# An antibody Fv against D-aminoacyl-tRNA deacylase

The starting design was an antibody Fv set against helices and adjoining loops of D-aminoacyl-tRNA deacylase from *Nautilia profundicola*. All structures and effects on binding described here were computed, not measured.

Target: MKAVLQRVKHSSVSVEGKLINEINEGLNVLIGFEKDDNDEKLKKMAKKIVSLRIFGERFEKSVADIKGEILLIPNFTIPAITKKGTRPNFQNSMQPSTAKEFYDKMVKELNNYIPTKAGVFGAEMQVEITNNGPVTIILEV

Starting design: VH: QITLKESGPTLVKPTQTLTLTCTFSGFSLTRYGVGVSWIRQPPGKALEWLASIRPSGSVDYNPSLKSRLTVTKDTSKNQVVLTMTNMDPVDTATYYCARTYWFYFDYWGQGTLVTVSS VL: DIQMTQSPSSLSTSVGDRVTITCRASQDIEGYLAWYQQKPGKAPKLLIYDASKLESGVASRFSGSGSGTDFTFTISSLQPEDVATYFCQQSDDYPWTFGQGTKLEIK

Folding the sequences together gives this model.
């Protein structure tokens, strides 16, 4: 399971020009599920996201410490294999129906800790990200 | 003032099902980072984590006991219920409920001793 | 499962002495460690969380340090009311597990 975290002052997701969700200060999280993912990895990733200290001038604060929000965006291309050639390989990506279940579970798990808003699984989305920093971290479990 | 209290039977026969209720006050199981956990302690032995429940209703169980445990909540009554099936004399312990704040147990009930004997 | 091993298992020392208890995890748990105090017939009390952070209302003579696999709990000057059993607990991975405890007594 791979996630790309970006520290934001604002982030939003729209579908066909309609605003679906937005957050103020917090994390935009692009999440990609892999074939070998399970519920244990899901909970471990959620714990990493909410605990990661990338706020404050000395990186001393988590998203929880600043009382921030999370915008969680499903992104099946994150697990792409790119080491050879110029064509991404998606054979490691989880099947869509199962990936939707994992996405819904991740939204619920994160909401136990941090206000978390969702994108639309399977939709073509416009994701607006005002990276604050920039600060971008790749997490893998 | 945050308080938790365990209630239920103190004596159970082997093979019977134990049901314990945790009644708490001073917090709601709707807040971010909050959970309620069940922990037991056999006489003179280490603490053993049994399960944790979160506001979503999601429950994490100790894998060694998962087939015997069920944890449910009633948010309107500030109650969490532990059910443990097929009790055995080795399950004799003091059972605690505790508030889980993020990943730690910051408030504990007084505990209730449950004895399992024929 | 992550095994938590405490040392020593028991300790007898004098009022005013410095007390040190160690806890070792069977794998890297980063800083996901807490220390609890349990007096006879009472529930545990949280003293230290995140390996080194003092819980609100806990006396400043208690401290914790360490990361990874090796953790230390210290009482800078033992008081009579500190007679208890002390436990570490990891919360890095499920099942969450406790050390076997260290029984502290006053000589």

Numbering runs sequentially along each chain, without an antibody scheme. The heavy chain gathered around target Asn112 and Tyr113, using Tyr32 and Gly33 of CDR-H1, Arg54 and Ser56 of CDR-H2, and Trp102 and Phe103 of CDR-H3. The light chain faced a basic stretch including target Lys47, Lys48 and Arg53. Each mutant was made from, and compared with, the best design so far, called the working design.

## The heavy-chain loops around target Tyr113

With heavy-chain Tyr32 to Phe, Arg54 to Leu and Ser56 to Asn, predicted binding was lower. Phe32 kept the tyrosine's packing, but Leu54 lost the packing and hydrogen bond to target Tyr113, and Asn56 kept only the backbone hydrogen bond to target Asn112. Those losses may have outweighed new salt bridges from the light chain, though no single swap could be blamed.

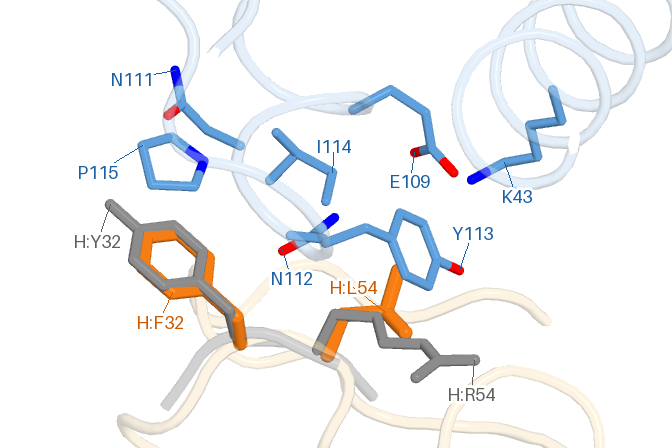
Heavy-chain Tyr32 to Phe and Arg54 to Leu, with old side chains gray, new ones orange, and target residues, including Asn112 and Tyr113, blue. Throughout, dashed lines are the polar contacts of just the one model drawn; the text counts only contacts that most of the models share.

Heavy-chain Gly33 to Val, Arg54 to Lys and Trp102 to Met together made a change predicted to be neutral for affinity. Val33 touched target Tyr113, while Lys54 left that ring and paired with target Glu109. Met102 did not reach target Ile114, and heavy-chain Tyr32 lost much of its packing. Gains and losses may have cancelled, and the swaps were not kept.

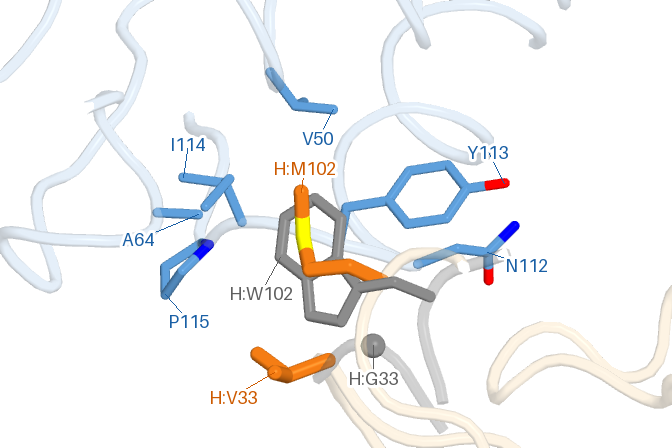
Heavy-chain Trp102 to Met and Gly33 to Val near target Val50, Ala64 and Tyr113.

Heavy-chain Thr30 to Ser, Tyr32 to Pro and Arg54 to Tyr brought a steep decline in predicted affinity. The complex could not be placed reliably, leaving no contacts to interpret. Proline removes an aromatic ring and restricts the backbone, so it may have disturbed CDR-H1, but it was not tested alone.

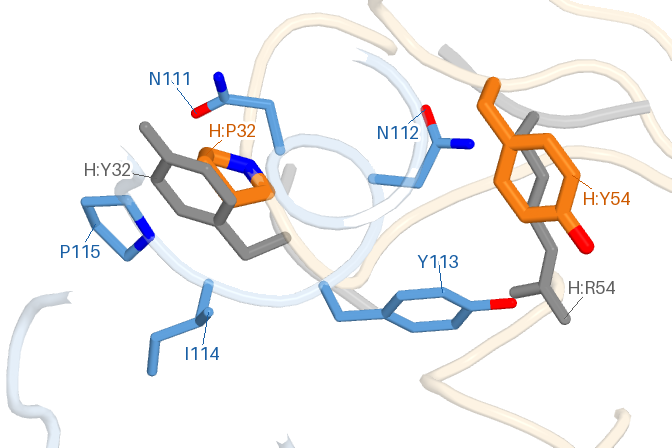
Heavy-chain Tyr32 to Pro and Arg54 to Tyr beside target Asn111 through Pro115.

## Around target Ala64, Asp65 and Tyr113

For light-chain Lys53 to Arg, modelled affinity was similar to the working design's. This CDR-L2 arginine gained a salt bridge to target Asp65 but remained near the like charge of target Arg53. The starting design stayed in place.

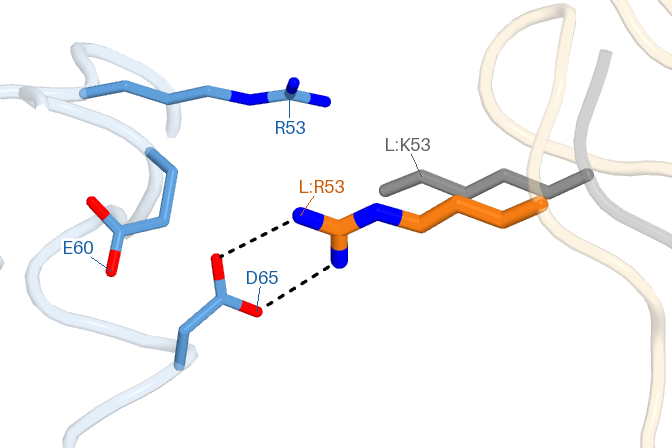
Light-chain Lys53 to Arg near target Arg53, Glu60 and Asp65.

The heavy-chain Trp102 to Leu mutant was predicted to bind more strongly and became the working design. Leucine still lay against target Ala64 and Tyr113 but gave up Val50 and Ile114. Heavy-chain Gly33 gained a backbone hydrogen bond to target Tyr113 as heavy-chain Arg54 lost its hydrogen bond there. Heavy-chain Ser56 also reached target Lys108, and light-chain Lys53 paired with target Asp65. The smaller side chain perhaps let neighboring loops settle closer.

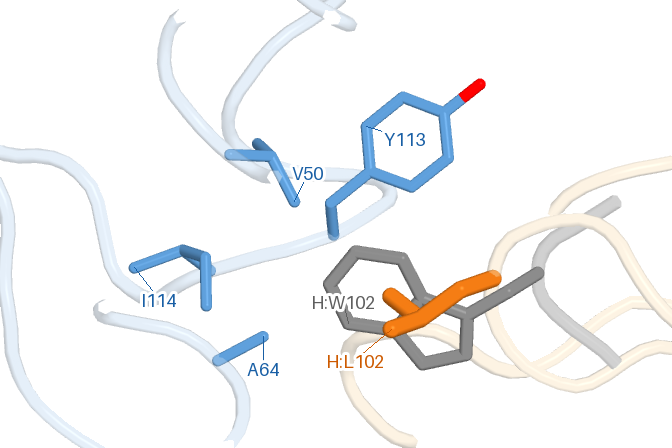
Heavy-chain Trp102 to Leu among target Val50, Ala64, Tyr113 and Ile114.

Swapping heavy-chain Arg54 to Ile made the antibody a far poorer predicted binder. Arginine had rested against target Asn112 and Tyr113, whereas isoleucine only grazed Asn112, and nearby heavy-chain Ser56 lost part of its hold. A short, branched side chain apparently lacked the necessary reach.

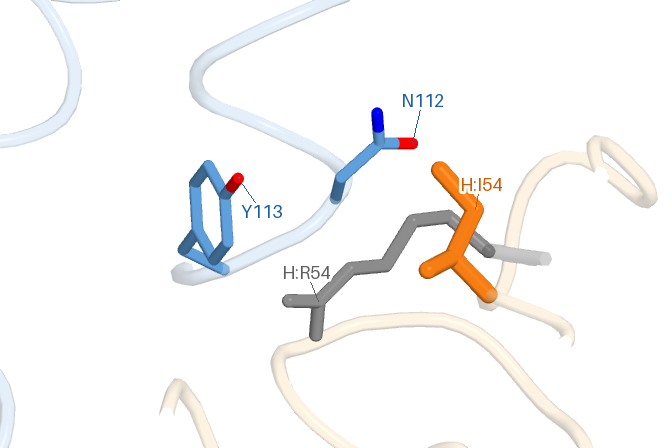
Heavy-chain Arg54 to Ile beside target Asn112 and Tyr113.

With heavy-chain Leu102 to Val, computed binding was far lower. Valine, a carbon shorter, only brushed target Val50, Ala64 and Tyr113, and heavy-chain Tyr32 lost target Asn111. Shrinking this side chain seemed to help only while it could still pack against the surface.

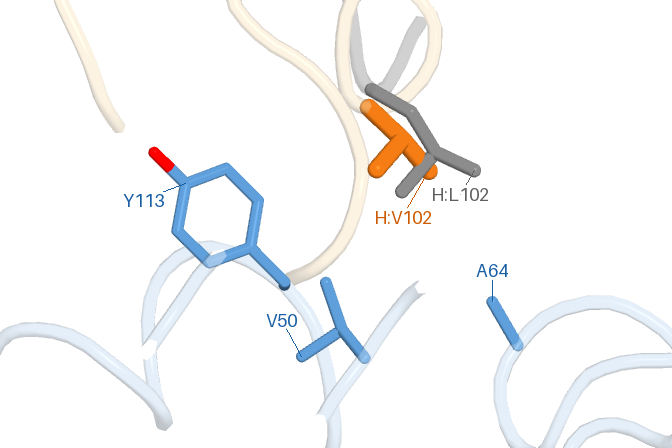
Heavy-chain Leu102 to Val near target Val50, Ala64 and Tyr113.

Light-chain Lys53 to Arg, now alongside heavy-chain Leu102, enhanced predicted affinity and was carried forward. Arginine kept the salt bridge to target Asp65, added a hydrogen bond to the backbone of target Glu60, and packed against target Arg53 despite their like charges. Its broad guanidinium group can serve several partners at once, which may explain the gain. The same swap had been neutral earlier, so its value depended on the surrounding design.

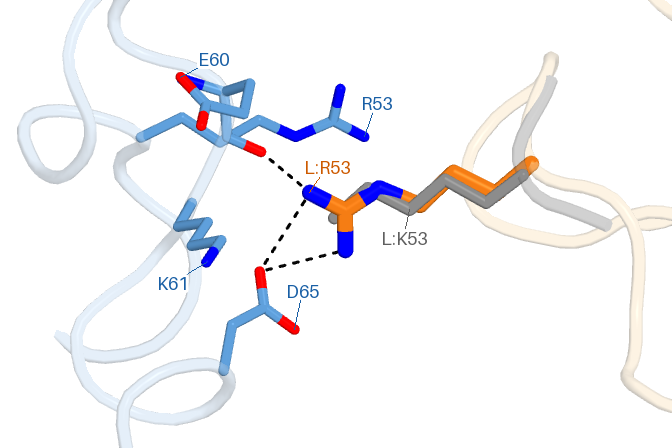
Light-chain Lys53 to Arg among target Arg53, Glu60, Lys61 and Asp65.

## CDR-H1 and the light-chain face

Heavy-chain Val34 to Ile produced no clear departure in predicted affinity and was set aside. Both side chains scarcely met target Asn112, so the added carbon probably had little to contribute.

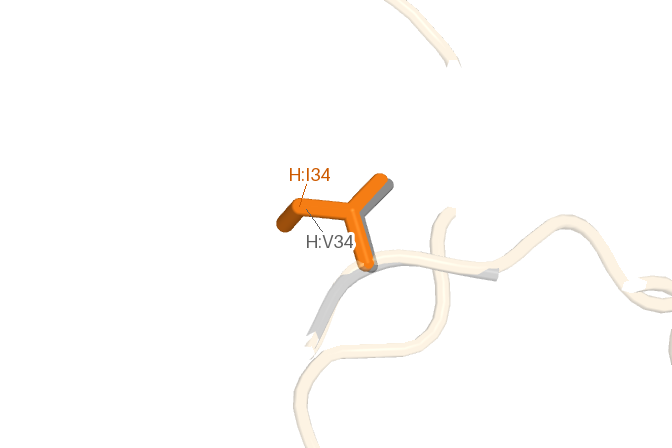
Heavy-chain Val34 to Ile, with no target residue near enough to draw.

For light-chain Ser91 to Ala, expected affinity was similar, and serine stayed. This CDR-L3 residue bonded to target Lys47 through its backbone, which alanine could also do. Some contacts with target Ser51 and Tyr113 lapsed elsewhere without evident cost.

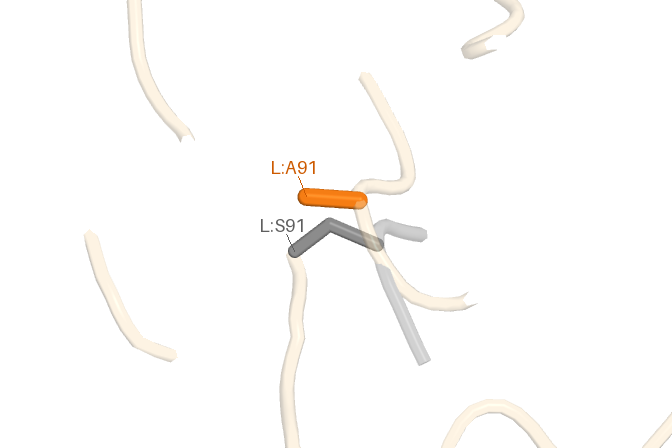
Light-chain Ser91 to Ala, with no target residue close enough to show.

The heavy-chain Gly33 to Ser mutant was predicted to bind more weakly. Its backbone still bonded to target Asn112 but no longer to Tyr113, and heavy-chain Tyr32 came away from target Asn111, Tyr113 and Ile114. Even a small side chain seemed to unseat the neighboring ring, as valine may have done earlier, when other swaps could have masked the cost.

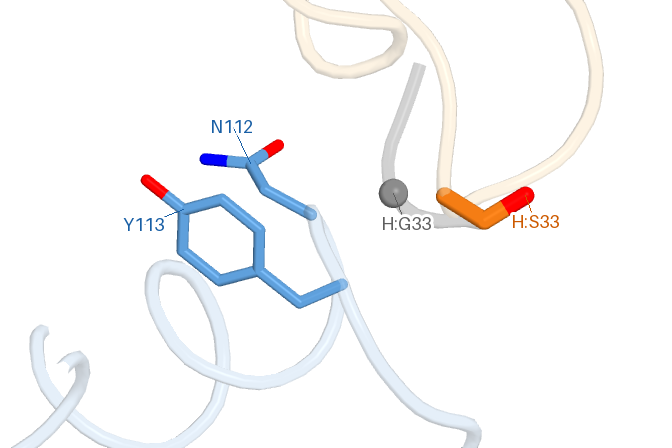
Heavy-chain Gly33 to Ser beside target Asn112 and Tyr113.

Heavy-chain Arg31 to Leu, with light-chain Asp50 to Trp and Asp92 to Trp, gave a roughly equivalent predicted binder. Leu31, like the arginine, hardly touched the target. Trp50 traded a salt bridge with target Arg53 for packing against target Ser51, Arg53 and Ser62, while Trp92 lay against target Lys44 and Lys48. The added packing may only have offset the loss of negative charge near a basic surface, and none of the swaps was retained.

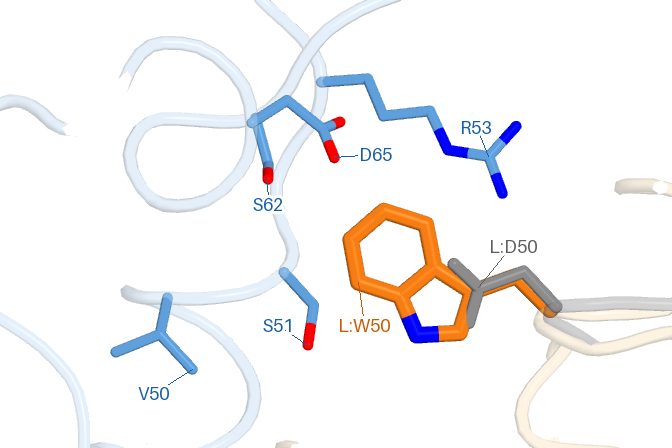
Light-chain Asp50 to Trp near target Ser51, Arg53 and Ser62.

With light-chain Tyr32 to Phe, modelled binding held steady. The ring still rested on target Lys47 and Ser51, suggesting that the lost hydroxyl bond to Ser51 mattered little. The working design kept tyrosine.

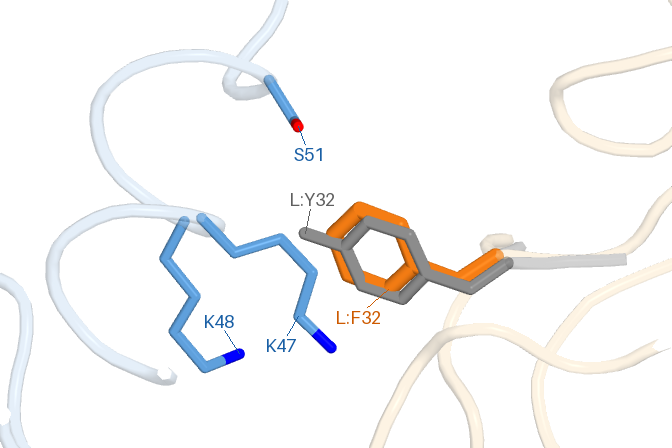
Light-chain Tyr32 to Phe beside target Lys47, Lys48 and Ser51.

Heavy-chain Gly33 to Met sharply reduced predicted affinity. Methionine preserved the backbone hydrogen bonds and packed against target Tyr113 and Ile114, but heavy-chain Tyr32 lost those same partners and target Asn111. As with serine, the likely cost was displacing the tyrosine.

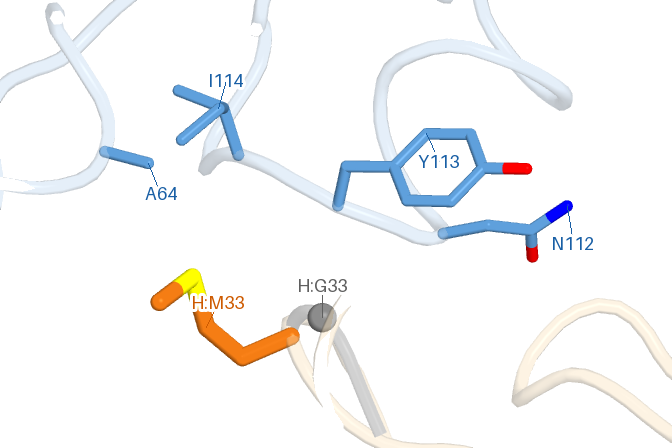
Heavy-chain Gly33 to Met among target Ala64, Asn112, Tyr113 and Ile114.

Heavy-chain Tyr32 to Glu brought a decline in computed affinity. Glutamate still touched target Tyr113, Ile114 and Pro115 but lost Asn111. A carboxylate probably suited this largely nonpolar patch less well than a ring did.

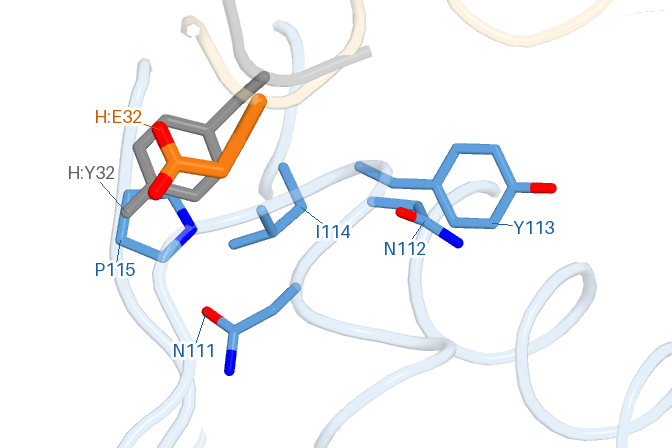
Heavy-chain Tyr32 to Glu beside target Asn111 through Pro115.

## CDR-H2 and the edge of CDR-L1

For heavy-chain Arg54 to Tyr and Pro55 to Arg, with light-chain Gly31 to Asp, predicted affinity was higher, and all three entered the working design. Tyr54 preserved the packing against target Asn112 and Tyr113. Where proline had made only glancing contact, Arg55 lay against target Asn111 and Asn112 and bonded to the Asn111 backbone. Asp31 formed a salt bridge with target Arg53 from a previously unengaged position. The credit could not be divided, but Tyr54, also present in the mutant that could not be placed, was evidently tolerated here.

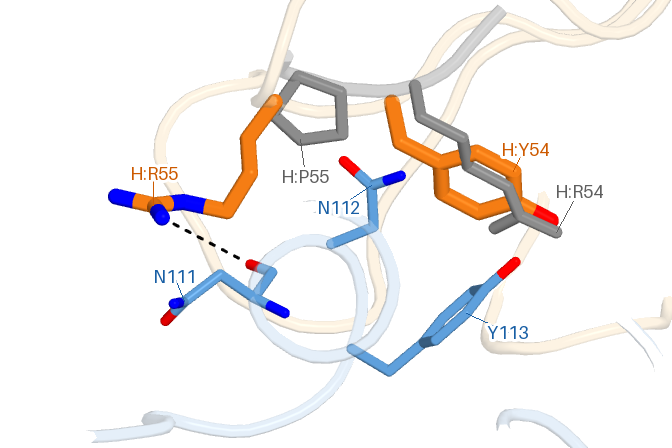
Heavy-chain Arg54 to Tyr and Pro55 to Arg near target Asn111, Asn112 and Tyr113.

The heavy-chain Ser58 to Leu mutant was expected to bind more weakly and was dropped. Serine had only skimmed target Asn112, while leucine packed against target Lys108 and light-chain Asp92 gained a salt bridge to target Lys47. These contacts did not explain the decline.

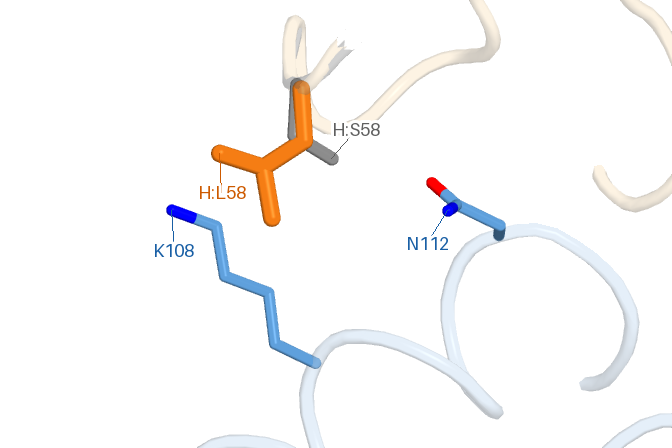
Heavy-chain Ser58 to Leu near target Lys108 and Asn112.

## The whole interface

The best design carried heavy-chain Arg54 to Tyr, Pro55 to Arg and Trp102 to Leu, plus light-chain Gly31 to Asp and Lys53 to Arg. It was predicted to bind far better than the start, with a confidently modelled interface.

Final design: VH: QITLKESGPTLVKPTQTLTLTCTFSGFSLTRYGVGVSWIRQPPGKALEWLASIYRSGSVDYNPSLKSRLTVTKDTSKNQVVLTMTNMDPVDTATYYCARTYLFYFDYWGQGTLVTVSS VL: DIQMTQSPSSLSTSVGDRVTITCRASQDIEDYLAWYQQKPGKAPKLLIYDASRLESGVASRFSGSGSGTDFTFTISSLQPEDVATYFCQQSDDYPWTFGQGTKLEIK

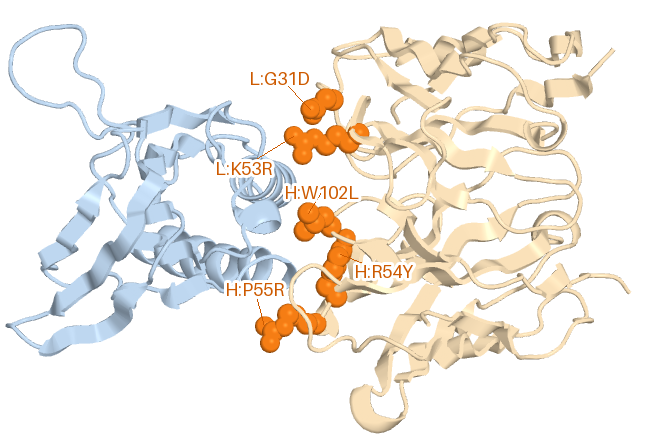
The final complex, with the target pale blue, the binder pale orange, and side chains that differ from the start as orange spheres.

Around target Asn111 through Pro115, the predictions favored a close heavy-chain fit: an aromatic ring at 32, glycine at 33, and a side chain at 54 that reached target Tyr113, such as arginine or tyrosine. Leucine was the preferred size at heavy-chain 102, beside Phe103. Heavy-chain Ser56 supplied hydrogen bonds, as did Arg55, though the latter was tested only in combination.

Along the target's basic face, the favored design placed acidic partners: heavy-chain Asp60 for target Lys43, and light-chain Asp92 for target Lys44, Glu30 for target Lys48, and Asp31 and Asp50 for target Arg53. Arginine at light-chain 53 suited target Glu60 and Asp65.

The predictions gave no net reward to the mutant with added light-chain tryptophans. On the heavy chain, they argued against serine or methionine at 33, glutamate at 32, leucine at 58, and side chains too short to pack at 54 or 102.